# Designing a helical minibinder against an oomycete PH domain protein

The target was a PH domain-containing protein from Oomycota, possibly represented here by just one domain. Its binding site lay mostly on helices, with contributions from neighbouring loops and a strand. The binder was a 64-residue minibinder that presented two helices to this surface.

Target sequence: MLNPVAETPEAQRSVDQVLNQWKAKPRTGFLRKRGEVFQNWKRRYFLLEDGVLSYKPDEKESTPVIKSAGVLEVITWGGRDHGLCIRLDNKRDLYVEAESERKRDGWYDALEAHAKLNQLRRMKEDEERRRNRRGSEDSEEED

Starting binder sequence: QSLLDRMNEEMQQLVNRLEERLRREQQQNQQQQDEEDAAEDEDKRELLESARRFLRALQEAEAQ

Structure prediction before any mutation:
Amino acid sequence: MLNPVAETPEAQRSVDQVLNQWKAKPRTGFLRKRGEVFQNWKRRYFLLEDGVLSYKPDEKESTPVIKSAGVLEVITWGGRDHGLCIRLDNKRDLYVEAESERKRDGWYDALEAHAKLNQLRRMKEDEERRRNRRGSEDSEEED
Amino acid sequence: QSLLDRMNEEMQQLVNRLEERLRREQQQNQQQQDEEDAAEDEDKRELLESARRFLRALQEAEAQ
């Protein structure tokens, strides 16, 4: 007889609607990216949208993306004048450098917002898993 | 603590950080020096407004 009174179907629908509509403002532009093997710096065109960071060799729409992953965290990085370290959900960290402090700060703000979007999505998914497990346990008779 | 409460707290923290960073940057860059500065300022204002709108929607959903 347990009713999940704490979160009604109407409240759950409201969270879904609101979360699905906030995509965080996208950002695109060039950054220099450090190579993992030779630590050489390469210019890449980055695209940040809906929590996903992608990069490709140039800005042309026809150029395929080299790699994409969800953003988990961004921190300032002091190895370069305008550096950032971006933690990704594919277990890799990207080290990048912007052209100026202003651009580094703009990328930081955008990346932080997209990481937060991903965090909220994970919080919702975790809560749904807990709800489903509780519902299943509540419907089972005691052994 | 409800999911909406936790989301509200997270978004309030983000909005607070964005507001403080924008305030500091505007004080340091009181004089606009070129189009890059203006474009970055506008981009940050749009980001902040989007986050505020989302926070308000979360608060409304929580209050129902």

All structures and binding outcomes described here were computational estimates, and none was measured. Each variant carried one substitution and was compared with the template, the best design up to that point.

## The basic patch and the hydrophobic centre

D43F, in the binder's second helix, was expected to enhance affinity greatly. Asp43 had formed salt bridges with the target's Lys25 and Arg27, whereas Phe43 lay against both residues and also reached Ala110. The binder's Leu14 and Leu47 gained contacts with the target's Trp22 and Lys25, respectively. Lysine and arginine have long aliphatic stems, and covering these with a ring was apparently worth more than pairing with their charges. This variant became the template.

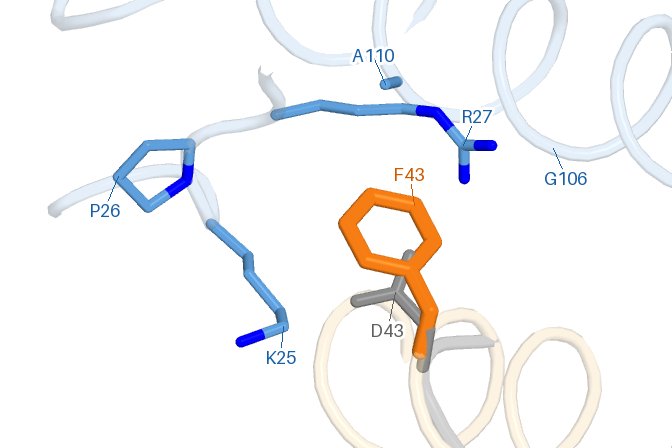
D43F beside the target's Lys25, Arg27 and Ala110, with the old side chain gray, the new one orange and target residues blue. These views use one predicted model apiece and draw its polar contacts as dashes; only those that persist from model to model count as bonds in the text.

Predicted binding was far weaker with M11Q, in the first helix. Met11 had rested against the target's Trp22 and Leu120, and with glutamine the complex could not be modelled reliably. The two side chains are similar in length, so the likely problem was placing a polar amide between hydrophobic residues.

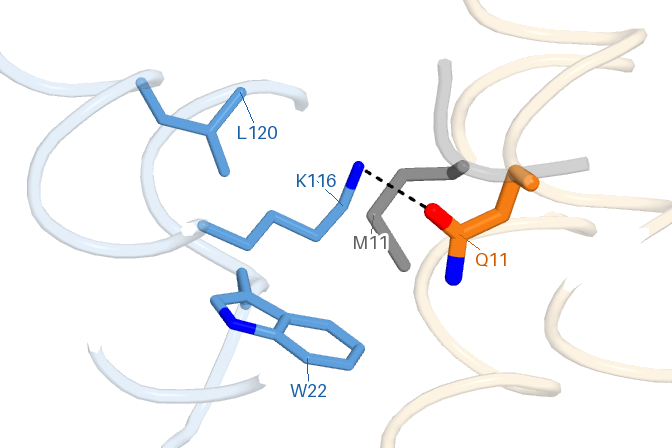
M11Q with the target's Trp22, Lys116 and Leu120.

F43I was predicted to be severely damaging. Isoleucine only grazed the target's Lys25 and Arg27 and missed Ala110, all of which phenylalanine had covered, and the binder's Lys44 and Leu47 also lost contacts. Hydrophobicity alone was evidently insufficient, and a short, branched side chain probably could not span this patch.

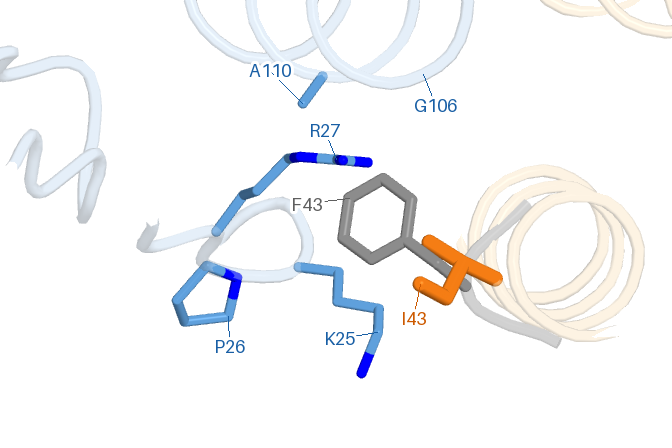
F43I near the target's Lys25, Arg27 and Ala110.

## Along the binder's first helix

E10D was expected to reduce affinity sharply. Glu10 had lain across the target's Lys116, Leu120 and Met123, forming a salt bridge with Lys116 and a hydrogen bond to Gln119. Aspartate kept the hydrogen bond and still touched Lys116, but lost the salt bridge and the hydrophobic neighbours. Further along, the binder's Arg21 disengaged from the target's Tyr108 and Glu112. With the charge unchanged, the missing methylene suggested that reach mattered.

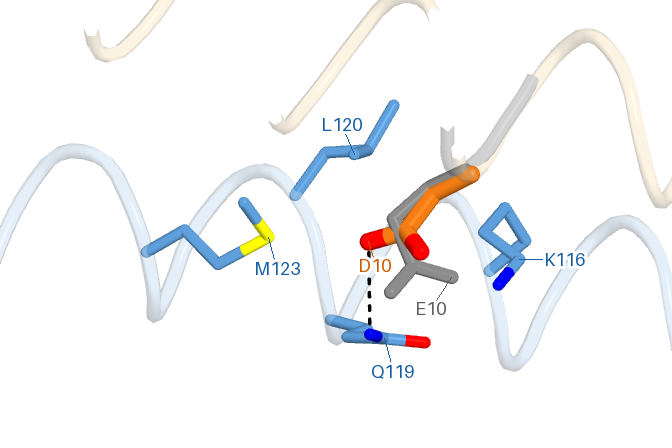
E10D among the target's Lys116, Gln119, Leu120 and Met123.

With R6Q, predicted binding was weaker. Arg6 had paired with the target's Glu127, although it also sat near the similarly charged Arg130. Glutamine gave up the salt bridge and leaned on the target's Met123, so the attraction had probably outweighed the repulsion.

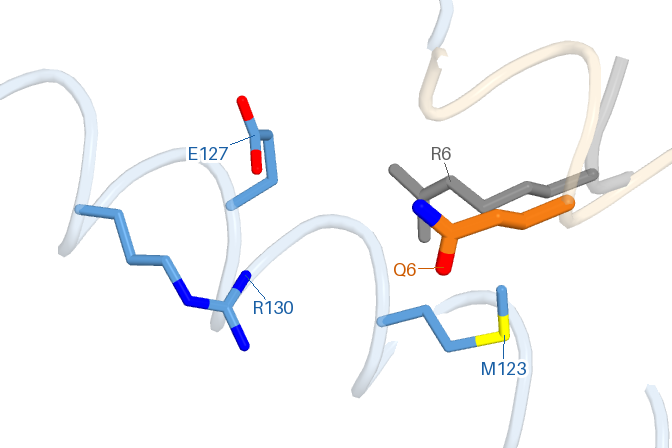
R6Q with the target's Met123, Glu127 and Arg130.

L3I, near the binder's N-terminus, was predicted to be tolerated, with essentially no change in affinity. Leu3 had touched the target's Glu7, Val15, Met123, Lys124 and Glu127, with a backbone hydrogen bond to Glu7. Isoleucine retained only Lys124 and Glu127, suggesting that the other contacts were dispensable or were offset elsewhere, perhaps by a new salt bridge from the binder's Glu25 to the target's Arg102. The template kept leucine.

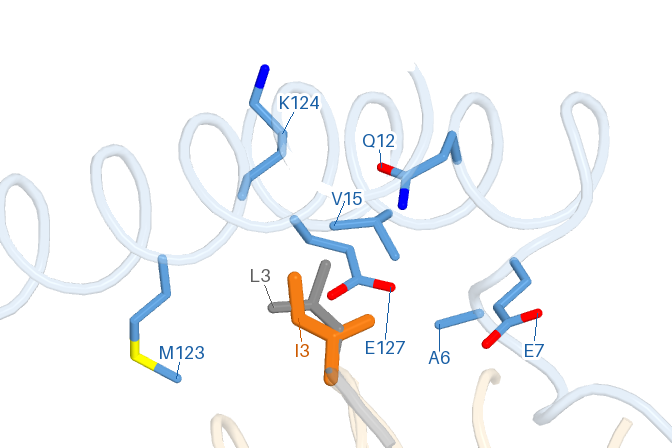
L3I surrounded by the target's Glu7, Val15, Met123, Lys124 and Glu127.

L18K was expected to cause a large loss of affinity. Leu18 had sat against the target's Asp109, so a lysine might have seemed a natural partner, yet the variant had no dependable binding pose. That contact did not explain the result, though leucine may have been helping to hold the binder's helices together.

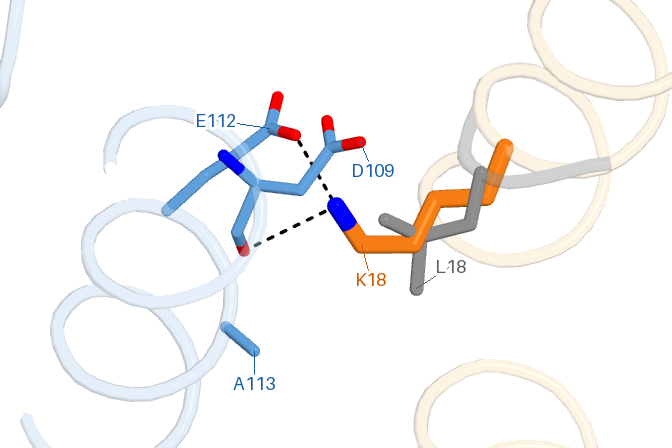
L18K near the target's Asp109, Glu112 and Ala113.

## The target's Leu120 and the surface towards Glu127

For F54I, in the second helix, predicted binding was much weaker. Phe54 had fitted among the target's Val18, Leu19, Trp22 and Leu120, while isoleucine reached only Val18 and Trp22. The binder's Met7 picked up Leu19, but its Glu10 lost Leu120. The smaller, β-branched residue probably left this hydrophobic cluster underfilled.

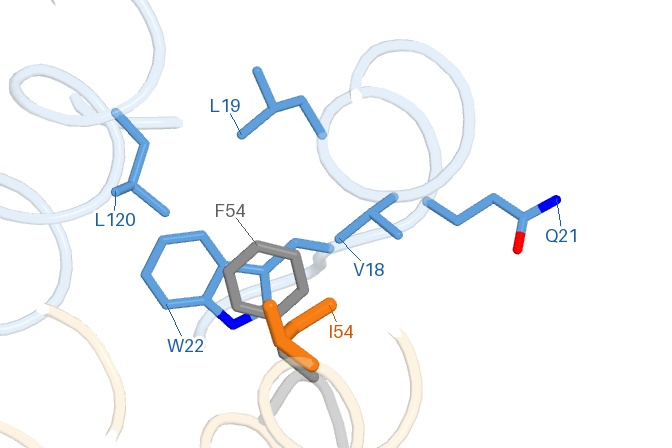
F54I with the target's Val18, Leu19, Trp22 and Leu120.

L3P was predicted to be highly damaging. Leu3 had sat by the target's Glu7, Met123 and Lys124, and with proline no trustworthy complex emerged. Since isoleucine had been tolerated despite shedding contacts, the backbone was the likelier cause: proline lacks an amide hydrogen and may have distorted the start of the helix.

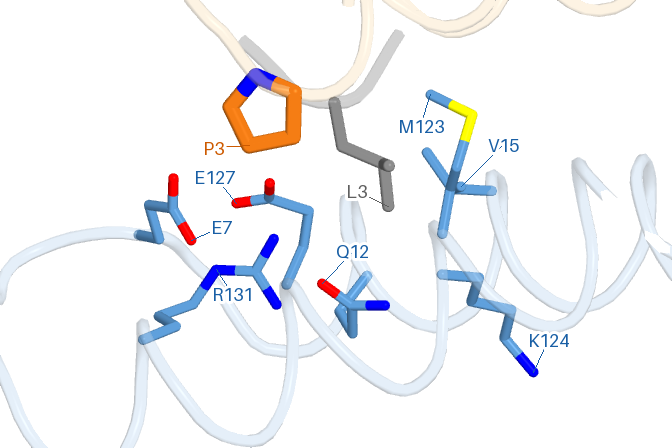
L3P near the target's Glu7, Val15, Met123, Lys124 and Glu127.

E10Q was expected to reduce affinity substantially. Glutamine preserved glutamate's contacts with the target's Leu120 and Met123 and the hydrogen bond to Gln119, but the salt bridge to Lys116 became a neutral hydrogen bond. The binder's Arg21 again left the target's Tyr108 and Glu112, this time engaging Asp105. Taken with E10D, this implied that the position needed both length and negative charge.

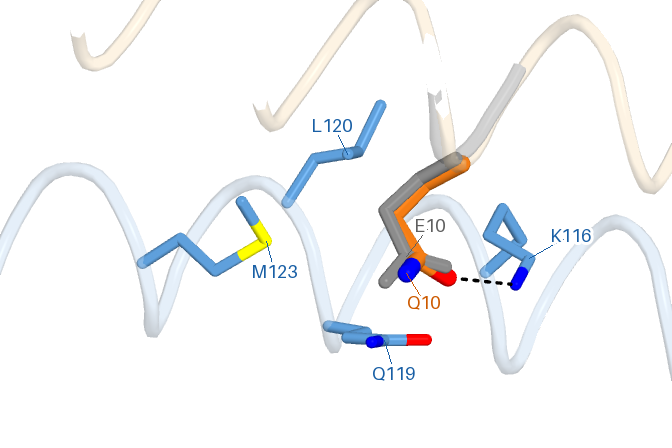
E10Q alongside the target's Lys116, Gln119, Leu120 and Met123.

## The charged flanks

Predicted binding was weaker for E46V, in the second helix. Glu46 had run alongside the target's Lys25 and formed a salt bridge with it. Valine kept the contact but could not pair with the charge, and its modest helix propensity may have added to the cost.

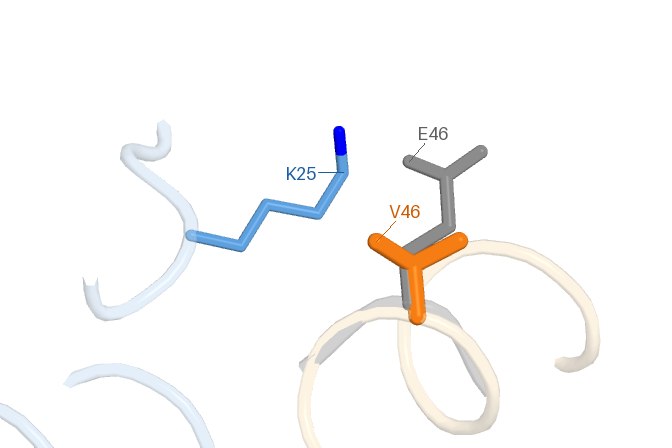
E46V next to the target's Lys25.

R21M, in the first helix, was predicted to damage binding heavily. Arg21 had rested on the target's Tyr108 while bridging Asp109 and Glu112, whereas methionine made no persistent contact with the target. The binder's Glu25 gained a salt bridge to the target's Arg102, evidently without compensating. This acidic patch appeared to need a positive group as well as a long side chain.

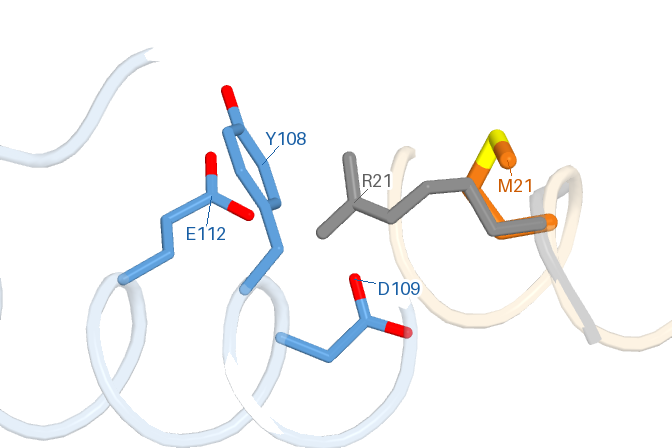
R21M facing the target's Tyr108, Asp109 and Glu112.

## Around the target's Trp22 and its neighbours

M7K, in the first helix, was expected to reduce affinity drastically. Met7 had nestled against the target's Val15 and Leu120, and the lysine variant could not be placed on the target with confidence. Burying a charge there would be costly, and the target's nearby Lys124 may have repelled it as well.

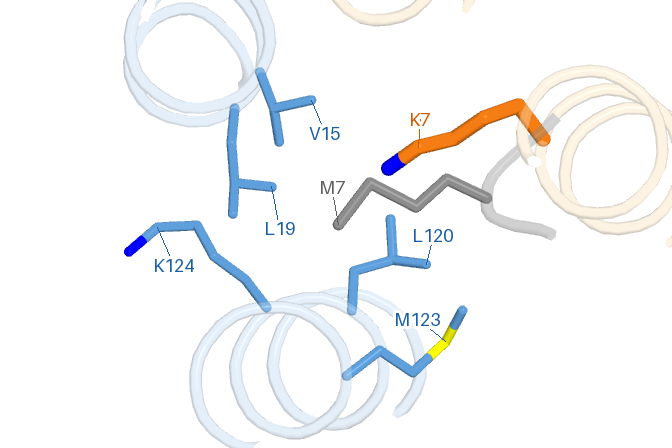
M7K laid onto the earlier design's pose, with the target's Val15, Leu19, Leu120 and Lys124.

F54L gave weaker predicted binding, though the loss was smaller than with isoleucine. Leucine held on to the target's Val18, Leu19 and Trp22 but fell short of Leu120, and the binder's Leu14 lost its contact with Trp22. The order of phenylalanine, leucine and isoleucine thus followed how much of the cluster each appeared to cover.

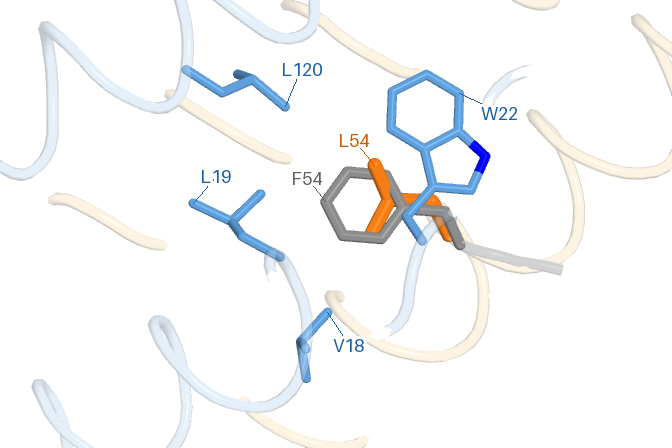
F54L among the target's Val18, Leu19, Trp22 and Leu120.

With F43K, predicted binding was far weaker. The ring's contacts with the target's Lys25, Arg27 and Ala110 disappeared, and lysine brought a positive charge close to Arg27. The binder's Leu14 also lost the target's Trp22. Repulsion probably compounded the loss of the broad surface that aspartate and isoleucine had also lacked.

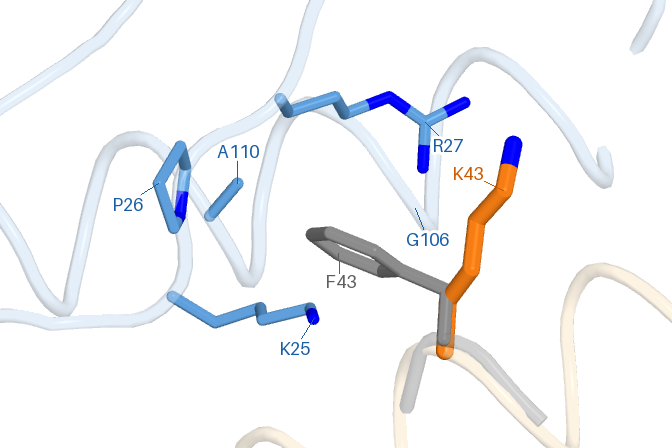
F43K beside the target's Lys25, Arg27 and Ala110.

S50N, in the second helix, was predicted to be advantageous. In the template, Ser50 had only brushed the target's loop from Trp22 to Lys25. Asparagine formed hydrogen bonds with Trp22 and the backbone of Lys23, and settled against Ala24. Its longer reach and amide group seemed to suit the loop's polar atoms, although the binder's Leu47 lost contact with the target's Ala113. This substitution was carried forward.

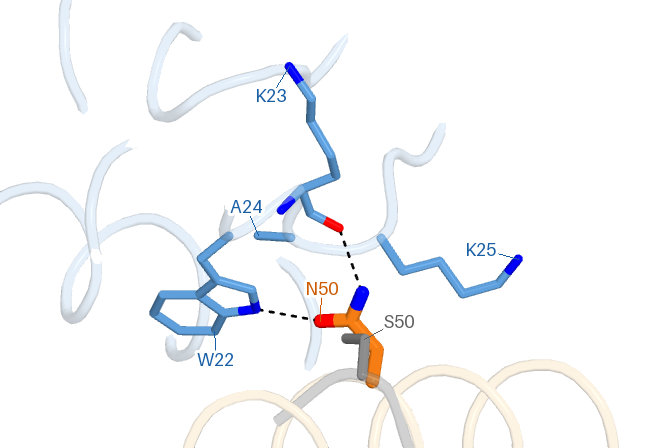
S50N against the target's Trp22, Lys23, Ala24 and Lys25.

## The complete interface

The best design was D43F+S50N. Its interface was modelled with confidence, and its predicted binding was far stronger than that of the starting design.

Final binder sequence: QSLLDRMNEEMQQLVNRLEERLRREQQQNQQQQDEEDAAEDEFKRELLENARRFLRALQEAEAQ

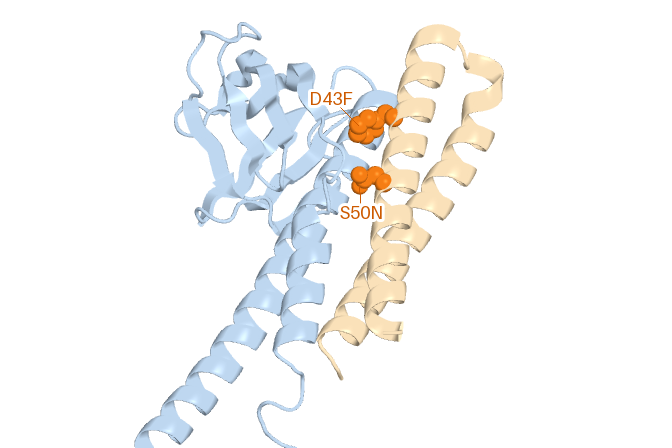
The whole final complex, with the target pale blue, the binder pale orange and the side chains changed by D43F+S50N as orange spheres.

The predictions favoured a well-filled hydrophobic centre, with the binder's Met7, Met11 and Phe54 covering the target's Val15, Val18, Leu19, Trp22 and Leu120, and with Leu18 retained further along. On the second helix, they favoured an aromatic ring at position 43 across the target's Lys25, Arg27 and Ala110, and an asparagine at position 50 to hydrogen-bond with the Trp22 loop.

Around this centre, they favoured long, complementary charges: the binder's Glu10 for the target's Lys116, Arg21 for Asp109 and Glu112, Arg6 for Glu127, and Glu46 for Lys25. Binder position 3 accepted leucine or isoleucine, but not proline. The changes to avoid, on these predictions, were polar or charged replacements for the hydrophobic residues, smaller side chains in place of either phenylalanine, a positive charge beside the target's Arg27, and shortening or neutralising the side chains that made those salt bridges.